Antibody variants against an Sm domain-containing protein

The starting design is an antibody Fv whose heavy chain (HC) and light chain (LC) sit against strands and adjoining loops of an Sm domain-containing protein from Candidatus Marsarchaeota. Nothing here is measured by experiment: both the structures and the effects on binding are computed predictions.

Target sequence: MKGEKAKVESPTKYIKNALNTQVLVRLKDGSQFVGKLINYDSVMNLILVESKEVDQNGNPQVNLGKVLIRGSNIIFVKVG

Starting design: VH: QITLKESGPTLVKPTQTLTLTCTFSGFSLSTTRMNISWIRQPPGKALEWLASISWSGVKRYNPSLKSRLTVTKDTSKNQVVLTMTNMDPVDTATYYCARTAEGALAYWGQGTLVTVSS VL: DIQMTQSPSSLSTSVGDRVTITCRASQDIRNLLAWYQQKPGKAPKLLIYDATSLQSGVASRFSGSGSGTDFTFTISSLQPEDVATYFCQQYDSSPLTFGQGTKLEIK

Backbone model:
């Protein structure tokens, strides 16, 4: 799928610069996570460590440790 | 087959606290990652989102109603509970629980009409 | 809060006609928009998610398009069972908000 590949390359460059930093990830279901980004793939699946689910104000609520986040569920990733 | 069913009183008096329970079948809150939302619809009016609770237990509330709402879950009973304090006749509505599928509300309960009247 | 404005508020047309309903968001919501069908006394039924994606088990005559602030819902050929109210809903930002609905009737 040509259009998907072009779009993935642009977001992938952005996320590559966020490796080993804390990121905020917002999902389509309204949930938000903060954690250290340790890996990603070409479809924006992410692996975070030391992760927490945060409330709607960004305050940490639940410690989750290592989580896999599916790229198809991501609205945005906020980098540092 | 995923189903959701709302239960609770259909008539409450002004100032009373409403407690509604959403009971699930076809999946388990203890083993399935999902978010549950409460939505209401006054007769003839638009739907209004009230609250959501995540699979990990994080709660979100409509800011206009936050002081009156509490959402909790009981994974052992496969239930989510909504409590709304200080009910008023303007709160008369059909109340729904629903489950998100990738952001959208794909599975809805049948709804329960709650009438607030003296 | 993001306001969702639907047009028209009601529509009366004939079986076989093409139906178009629009939804405008008060700010950019990307593609994070759903369309629901609601019949009297029933819960909403999800038809379209992510602006253009057809929910499983939904007839192919239903479609959605648009992104950003302007969205369109289309029924390519109206059927008698399509008499209902149709709502858009954004899930880009909290609080989740719905359009006021479009009541669709058959002449």
């Amino acid at each position: 799928m040509k259009g998907e590949k072009a779009k993935v390359e642009s977001p992938t460059k952005y996320i590559k610069n966020a490796l080993n930093t804390q990121v905020l990830v917002r999902l389509k279901d309204g949930s938000q996570f903060v954690g250290k980004l340790i890996n990603y793939d070409s479809v924006m699946n992410l692996i975070l460590v030391e992760s927490k689910e945060v409330d709607q104000n960004g305050n940490p609520q639940v410690n989750l440790g290592k989580v896999l986040i599916r790229g198809s569920n991501i609205i945005f990733v906020k980098v540092g | 087959q995923i189903t959701l069913k709302e239960s609770g009183p259909t008539l409450v008096k002004p100032t009373q606290t409403l407690t509604l329970t959403c009971t699930f079948s076809g999946f388990s809150l203890s083993t399935t990652r999902m978010n549950i939302s409460w939505i209401r619809q006054p007769p003839g009016k638009a739907l209004e989102w009230l609250a959501s609770i995540s699979w990990s237990g994080v709660k979100r509330y409509n800011p206009s109603l936050k002081s009156r709402l509490t959402v909790t879950k009981d994974t052992s009973k496969n239930q989510v509970v909504l409590t709304m304090t200080n009910m008023d006749p303007v709160d008369t509505a059909t109340y729904y629980c629903a489950r998100t599928a990738e952001g959208a509300l794909a599975y809805w309960g049948q709804g329960t009409l709650v009438t607030v009247s003296s | 809060d993001i306001q969702m404005t639907q047009s028209p508020s009601s529509l009366s047309t004939s079986v076989g006609d093409r139906v178009t309903i629009t939804c405008r968001a008060s700010q950019d919501i990307r593609n994070l928009l759903a369309w629901y069908q609601q019949k009297p006394g029933k819960a909403p039924k999800l038809l379209i998610y992510d602006a253009t994606s057809l929910q499983s088990g939904v007839a192919s005559r239903f479609s959605g398009s648009g992104s950003g602030t302007d969205f369109t819902f289309t029924i390519s050929s109206l059927q008698p069972e399509d008499v209902a109210t149709y709502f858009c809903q954004q899930y880009d930002s909290s609080p989740l908000t719905f359009g006021q609905g479009t009541k669709l009737e058959i002449k």

Numbering runs sequentially along each chain, without an antibody scheme. Binder residues carry HC or LC, and all others belong to the target.

CDR-H2 gathers around target E53, which forms hydrogen bonds with HC S54 and HC S56 and a salt bridge with HC R60. Nearby, HC W55 rests on L64, HC V58 lies against E53, D55, Q61 and V62, and the HC Y61 backbone bonds to Q56. Target D29 meets HC N35 and HC T100. Target K28 pairs with LC D50 and is flanked by LC L32 and LC Y91, while LC R30 and LC L32 cover I75. This design is the first incumbent, the running best from which each variant is made and against which it is judged.

Problem. What does LC D92Q, an amide for an acid in CDR-L3, do?

Solution. Predicted binding is about the same. Either residue only grazes target R26 and I75, so the charge seems to matter little here. The aspartate stays.

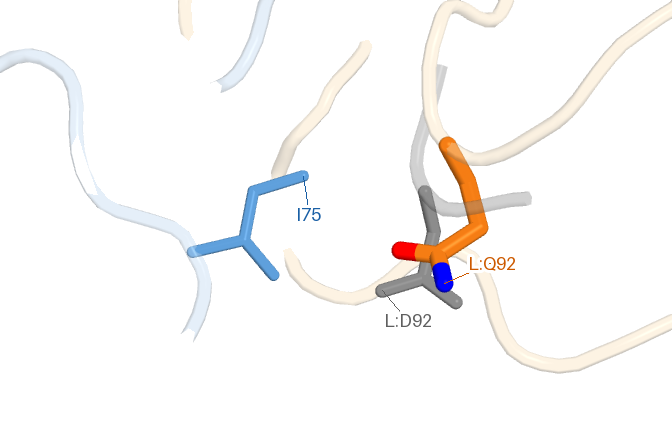
LC D92Q near target I75, with the old side chain gray, the new one orange and the target blue. Only one of the repeated predictions is pictured each time, with dashes for its possible hydrogen bonds; the text follows the consensus of the predictions, so the two can differ.

Problem. How does HC S56N fare in CDR-H2?

Solution. The variant is predicted to bind worse. Serine hydrogen-bonds to target E53, whereas the asparagine variant cannot be placed reliably. Asparagine can also donate a hydrogen bond, but its greater length may not suit the spacing.

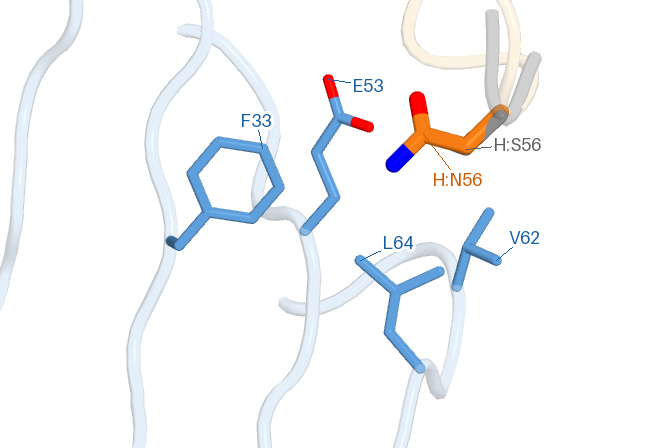
HC S56N overlaid on the incumbent's pose, with target F33, E53, V62 and L64.

Problem. What follows from HC R33P in CDR-H1?

Solution. Worse binding is predicted. The arginine only brushes target L27, and the variant's position is uncertain, so contacts do not explain the loss. Proline restricts the backbone and may distort the loop.

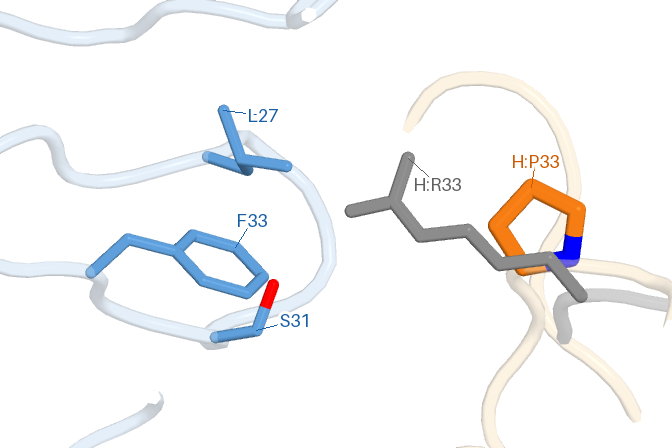
HC R33P overlaid on the incumbent's pose, with target L27, S31 and F33.

Problem. What happens when HC G103E adds an acidic side chain to CDR-H3?

Solution. This too is predicted to bind worse. Glycine makes slight contact with target K28 and D29, and no dependable arrangement emerges with glutamate. There may be too little room, or D29 may repel the new charge.

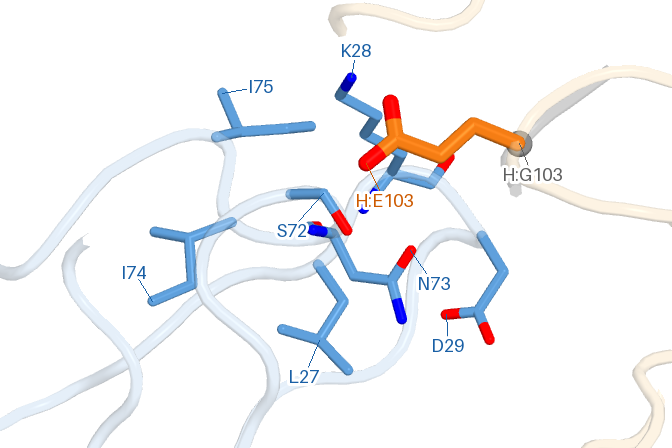
HC G103E overlaid on the incumbent's pose, with target residues including K28, D29 and N73.

Problem. How does LC D50W, a large aromatic in CDR-L2, compare?

Solution. Predicted binding is worse. The substitution removes the acid that forms a salt bridge with target K28, and where the tryptophan would sit is unclear. Either lost charge or added bulk could be responsible.

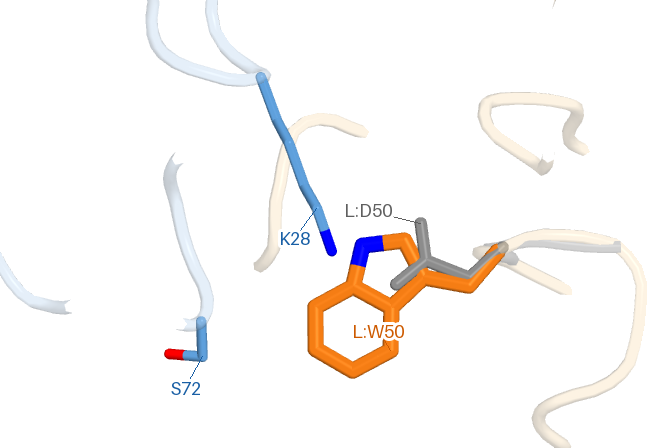
LC D50W overlaid on the incumbent's pose, with target K28 and S72.

Problem. And a small polar residue at that position, LC D50S?

Solution. It is also predicted to bind worse, again with no trustworthy placement. Since large and small replacements both fall short, the lost pairing with target K28 is the likelier shared cause.

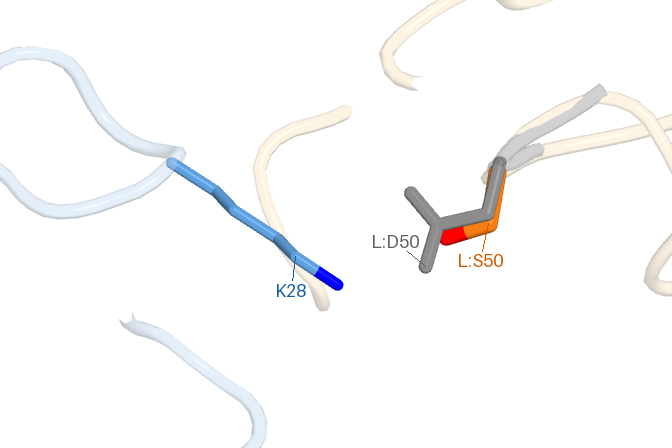
LC D50S overlaid on the incumbent's pose, with target K28.

Problem. What comes of LC S93W in CDR-L3?

Solution. The prediction is for worse binding. Serine has only marginal contact with target R26, and the variant settles into no reliable complex. Crowding is possible, but the contacts do not establish it.

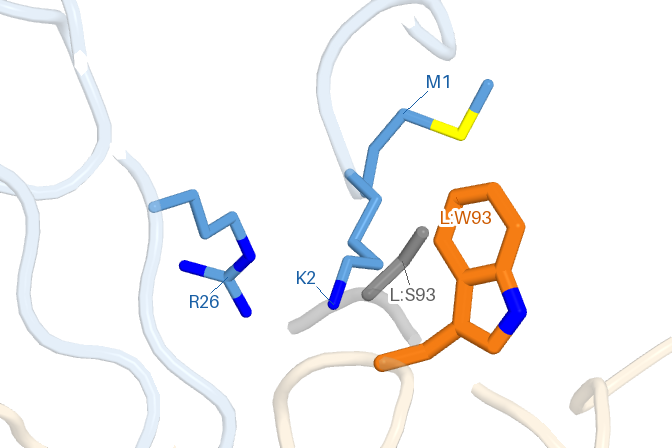
LC S93W with target M1, K2 and R26.

Problem. What about tryptophan further along that loop, LC L96W?

Solution. This variant is predicted to bind far better and becomes the incumbent. Leucine makes no lasting contact with the target, whereas tryptophan lies against D29. The larger ring plausibly fills a gap beside a target loop that the heavy chain already holds.

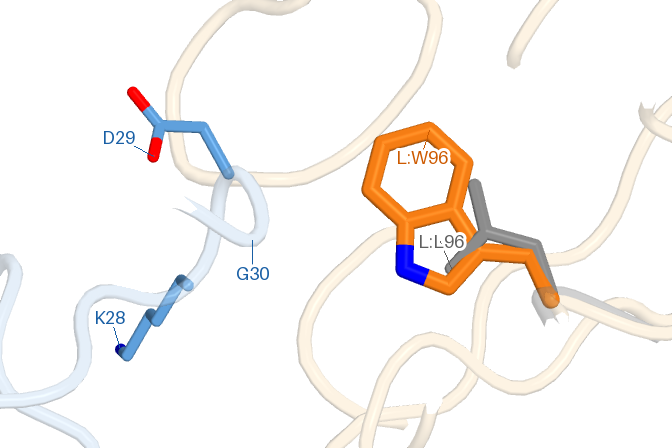
LC L96W with target K28, D29 and G30.

Problem. With LC W96 in place, what does HC R60H do in CDR-H2?

Solution. It is predicted to bind worse. In this incumbent, the arginine no longer pairs with E53 but hydrogen-bonds to the backbone of target D29 and G30 and leans on G30 and Q56. Histidine, probably too short, merely skims G30 and Q56. HC N35 gains a hydrogen bond to S31, which apparently does not compensate.

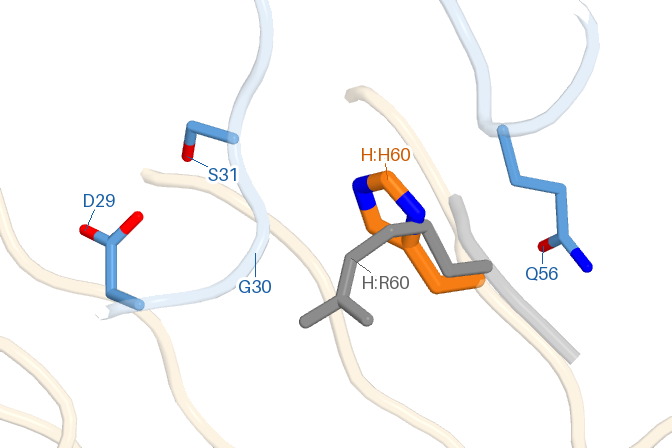
HC R60H with target D29, G30, S31 and Q56.

Problem. How does the branched, hydrophobic LC S93I fare in CDR-L3?

Solution. Far worse binding is predicted. Serine still hardly meets target R26, and the isoleucine variant has no credible placement to inspect. Together with the tryptophan result, this suggests that the loop needs a small or polar residue here.

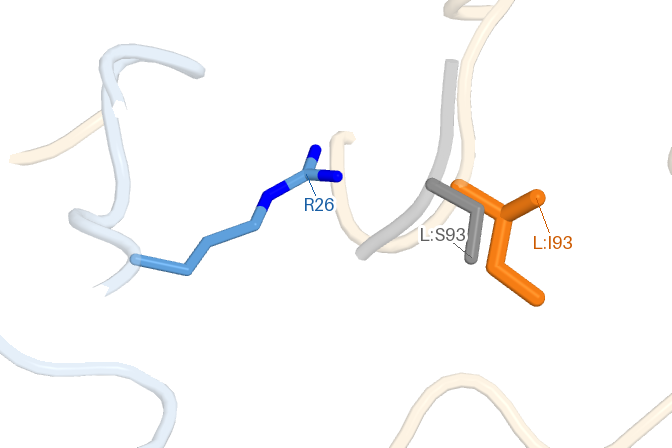
LC S93I with target R26.

Problem. What is the effect of adding a charge to CDR-H1 with HC M34K?

Solution. The variant is predicted to bind better and takes over as incumbent. Neither methionine nor lysine touches the target consistently, but neighbouring HC N35 gains a hydrogen bond to target S31. The benefit may come indirectly, through a shift of the loop, although the same bond appears with HC R60H and so is no guarantee of a gain.

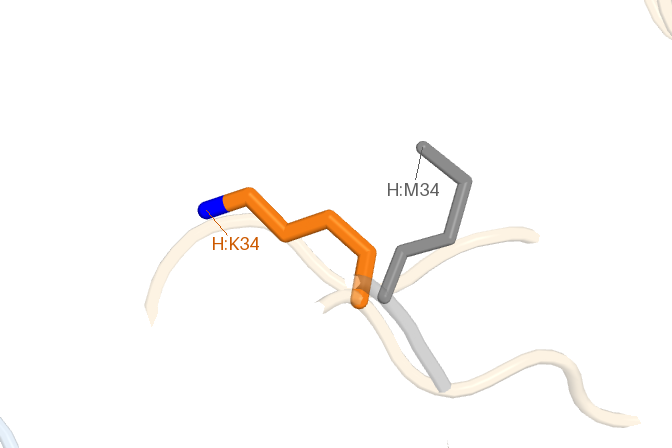
HC M34K, with no target residue near enough to draw.

Problem. Next door, HC N35Q lengthens an amide by one carbon. What results?

Solution. Predicted binding is far worse. Asparagine hydrogen-bonds to both target D29 and S31. Glutamine presses against D29 and bonds to its side chain and backbone, but gives up S31. A close approach of like charges, LC R30 and target R26, also disappears without rescuing the variant. The shorter amide seems to fit this space more exactly.

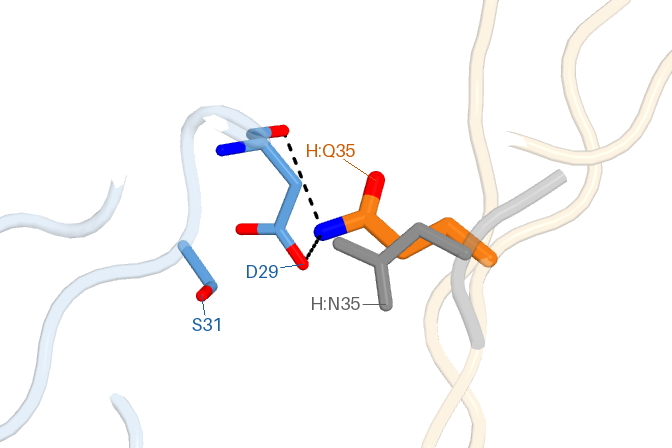
HC N35Q with target D29 and S31.

Problem. What does an extra acid in CDR-L3, LC S94D, bring?

Solution. Better binding is predicted, making this the new incumbent. Serine only brushes target Q56, while aspartate hydrogen-bonds to it and forms a salt bridge with R26. That arginine now lies near HC R60 instead of LC R30, so an acid plausibly helps by offsetting a cluster of positive charge.

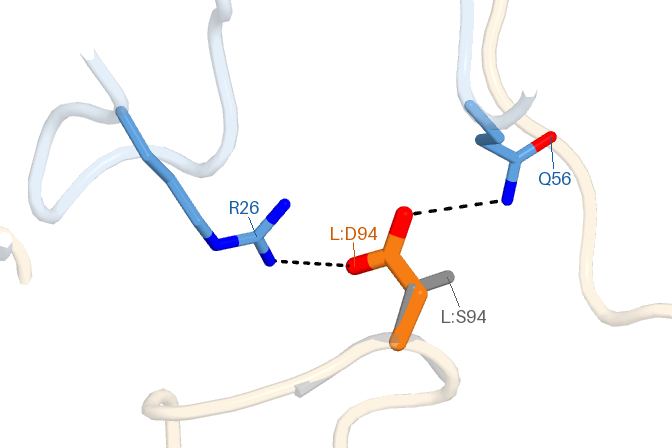
LC S94D with target R26 and Q56.

Problem. How does HC S54L, a hydrocarbon for a hydroxyl in CDR-H2, turn out?

Solution. The variant is predicted to bind far worse. Serine's hydrogen bond to target E53 gives way to leucine resting on S31. HC N35 also loses its bond to S31, HC W55 leaves L64, and HC S56 leaves V62. The added bulk appears to pry its neighbours off the target.

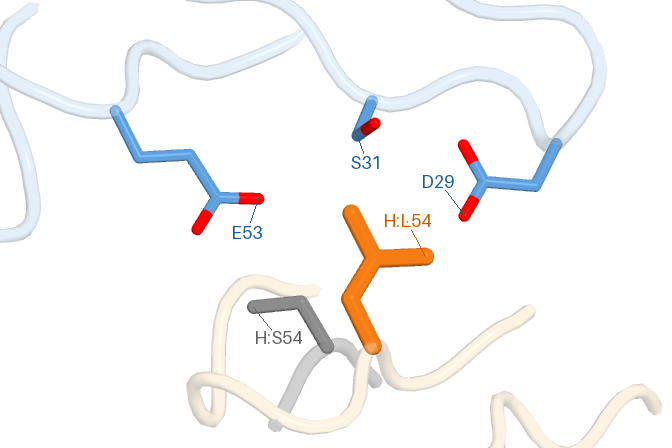
HC S54L with target D29, S31 and E53.

Problem. What about a more compact hydrophobic substitution in that loop, HC S56V?

Solution. Worse binding is predicted. Serine bonds to target E53 and by now also touches V62. Valine nestles against E53, V62 and L64 but cannot make the hydrogen bond. HC W55 loses L64, while HC N35 gains a bond to the D29 backbone. With asparagine also unfavorable, a small hydroxyl seems the best match.

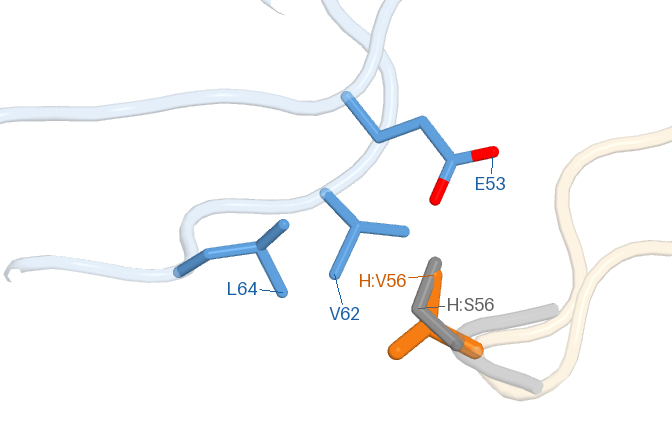
HC S56V with target E53, V62 and L64.

Problem. What does an aromatic ring do in CDR-L3 with LC D92F?

Solution. Predicted binding is essentially unchanged, and the incumbent stands. The backbone hydrogen bond to target R26 survives, and phenylalanine adds packing against I75. Meanwhile LC R30 trades its own packing on I75 for a bond to that residue's backbone, so the changes may cancel.

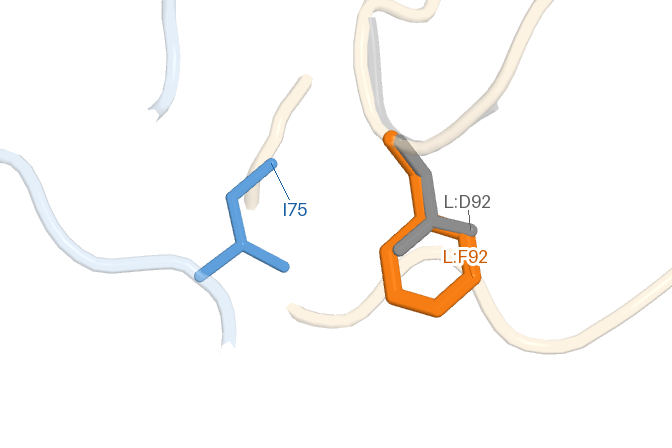
LC D92F with target I75.

The best design overall carries LC L96W + HC M34K + LC S94D. It is predicted to bind far better than the start, and its interface is modelled with confidence.

Final design: VH: QITLKESGPTLVKPTQTLTLTCTFSGFSLSTTRKNISWIRQPPGKALEWLASISWSGVKRYNPSLKSRLTVTKDTSKNQVVLTMTNMDPVDTATYYCARTAEGALAYWGQGTLVTVSS VL: DIQMTQSPSSLSTSVGDRVTITCRASQDIRNLLAWYQQKPGKAPKLLIYDATSLQSGVASRFSGSGSGTDFTFTISSLQPEDVATYFCQQYDSDPWTFGQGTKLEIK

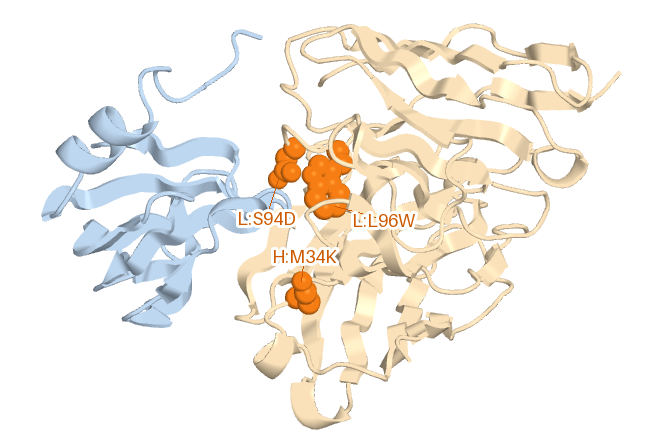
The final complex, with the target pale blue, the binder pale orange and side chains that differ from the start as orange spheres.

The predictions favor a binder that surrounds the target stretch from R26 to S31 with closely fitted side chains. These are a large aromatic at LC 96 against D29, acids at LC 50 and LC 94 for K28 and R26, a short amide at HC 35 linking D29 and S31, and a long arginine at HC 60 reaching the target backbone. Lysine at HC 34 seems to help indirectly. At target E53, they favor small hydroxyls at HC 54 and HC 56, with HC W55 and HC V58 supplying the packing alongside.

They disfavor larger side chains at those serines or at HC 35, loss of the acid at LC 50, histidine at HC 60, proline at HC 33, glutamate at HC 103 and bulky hydrophobic residues at LC 93. LC 92 tolerates both replacements tried, but elsewhere slight contact with the target does not mean that a position is free to change.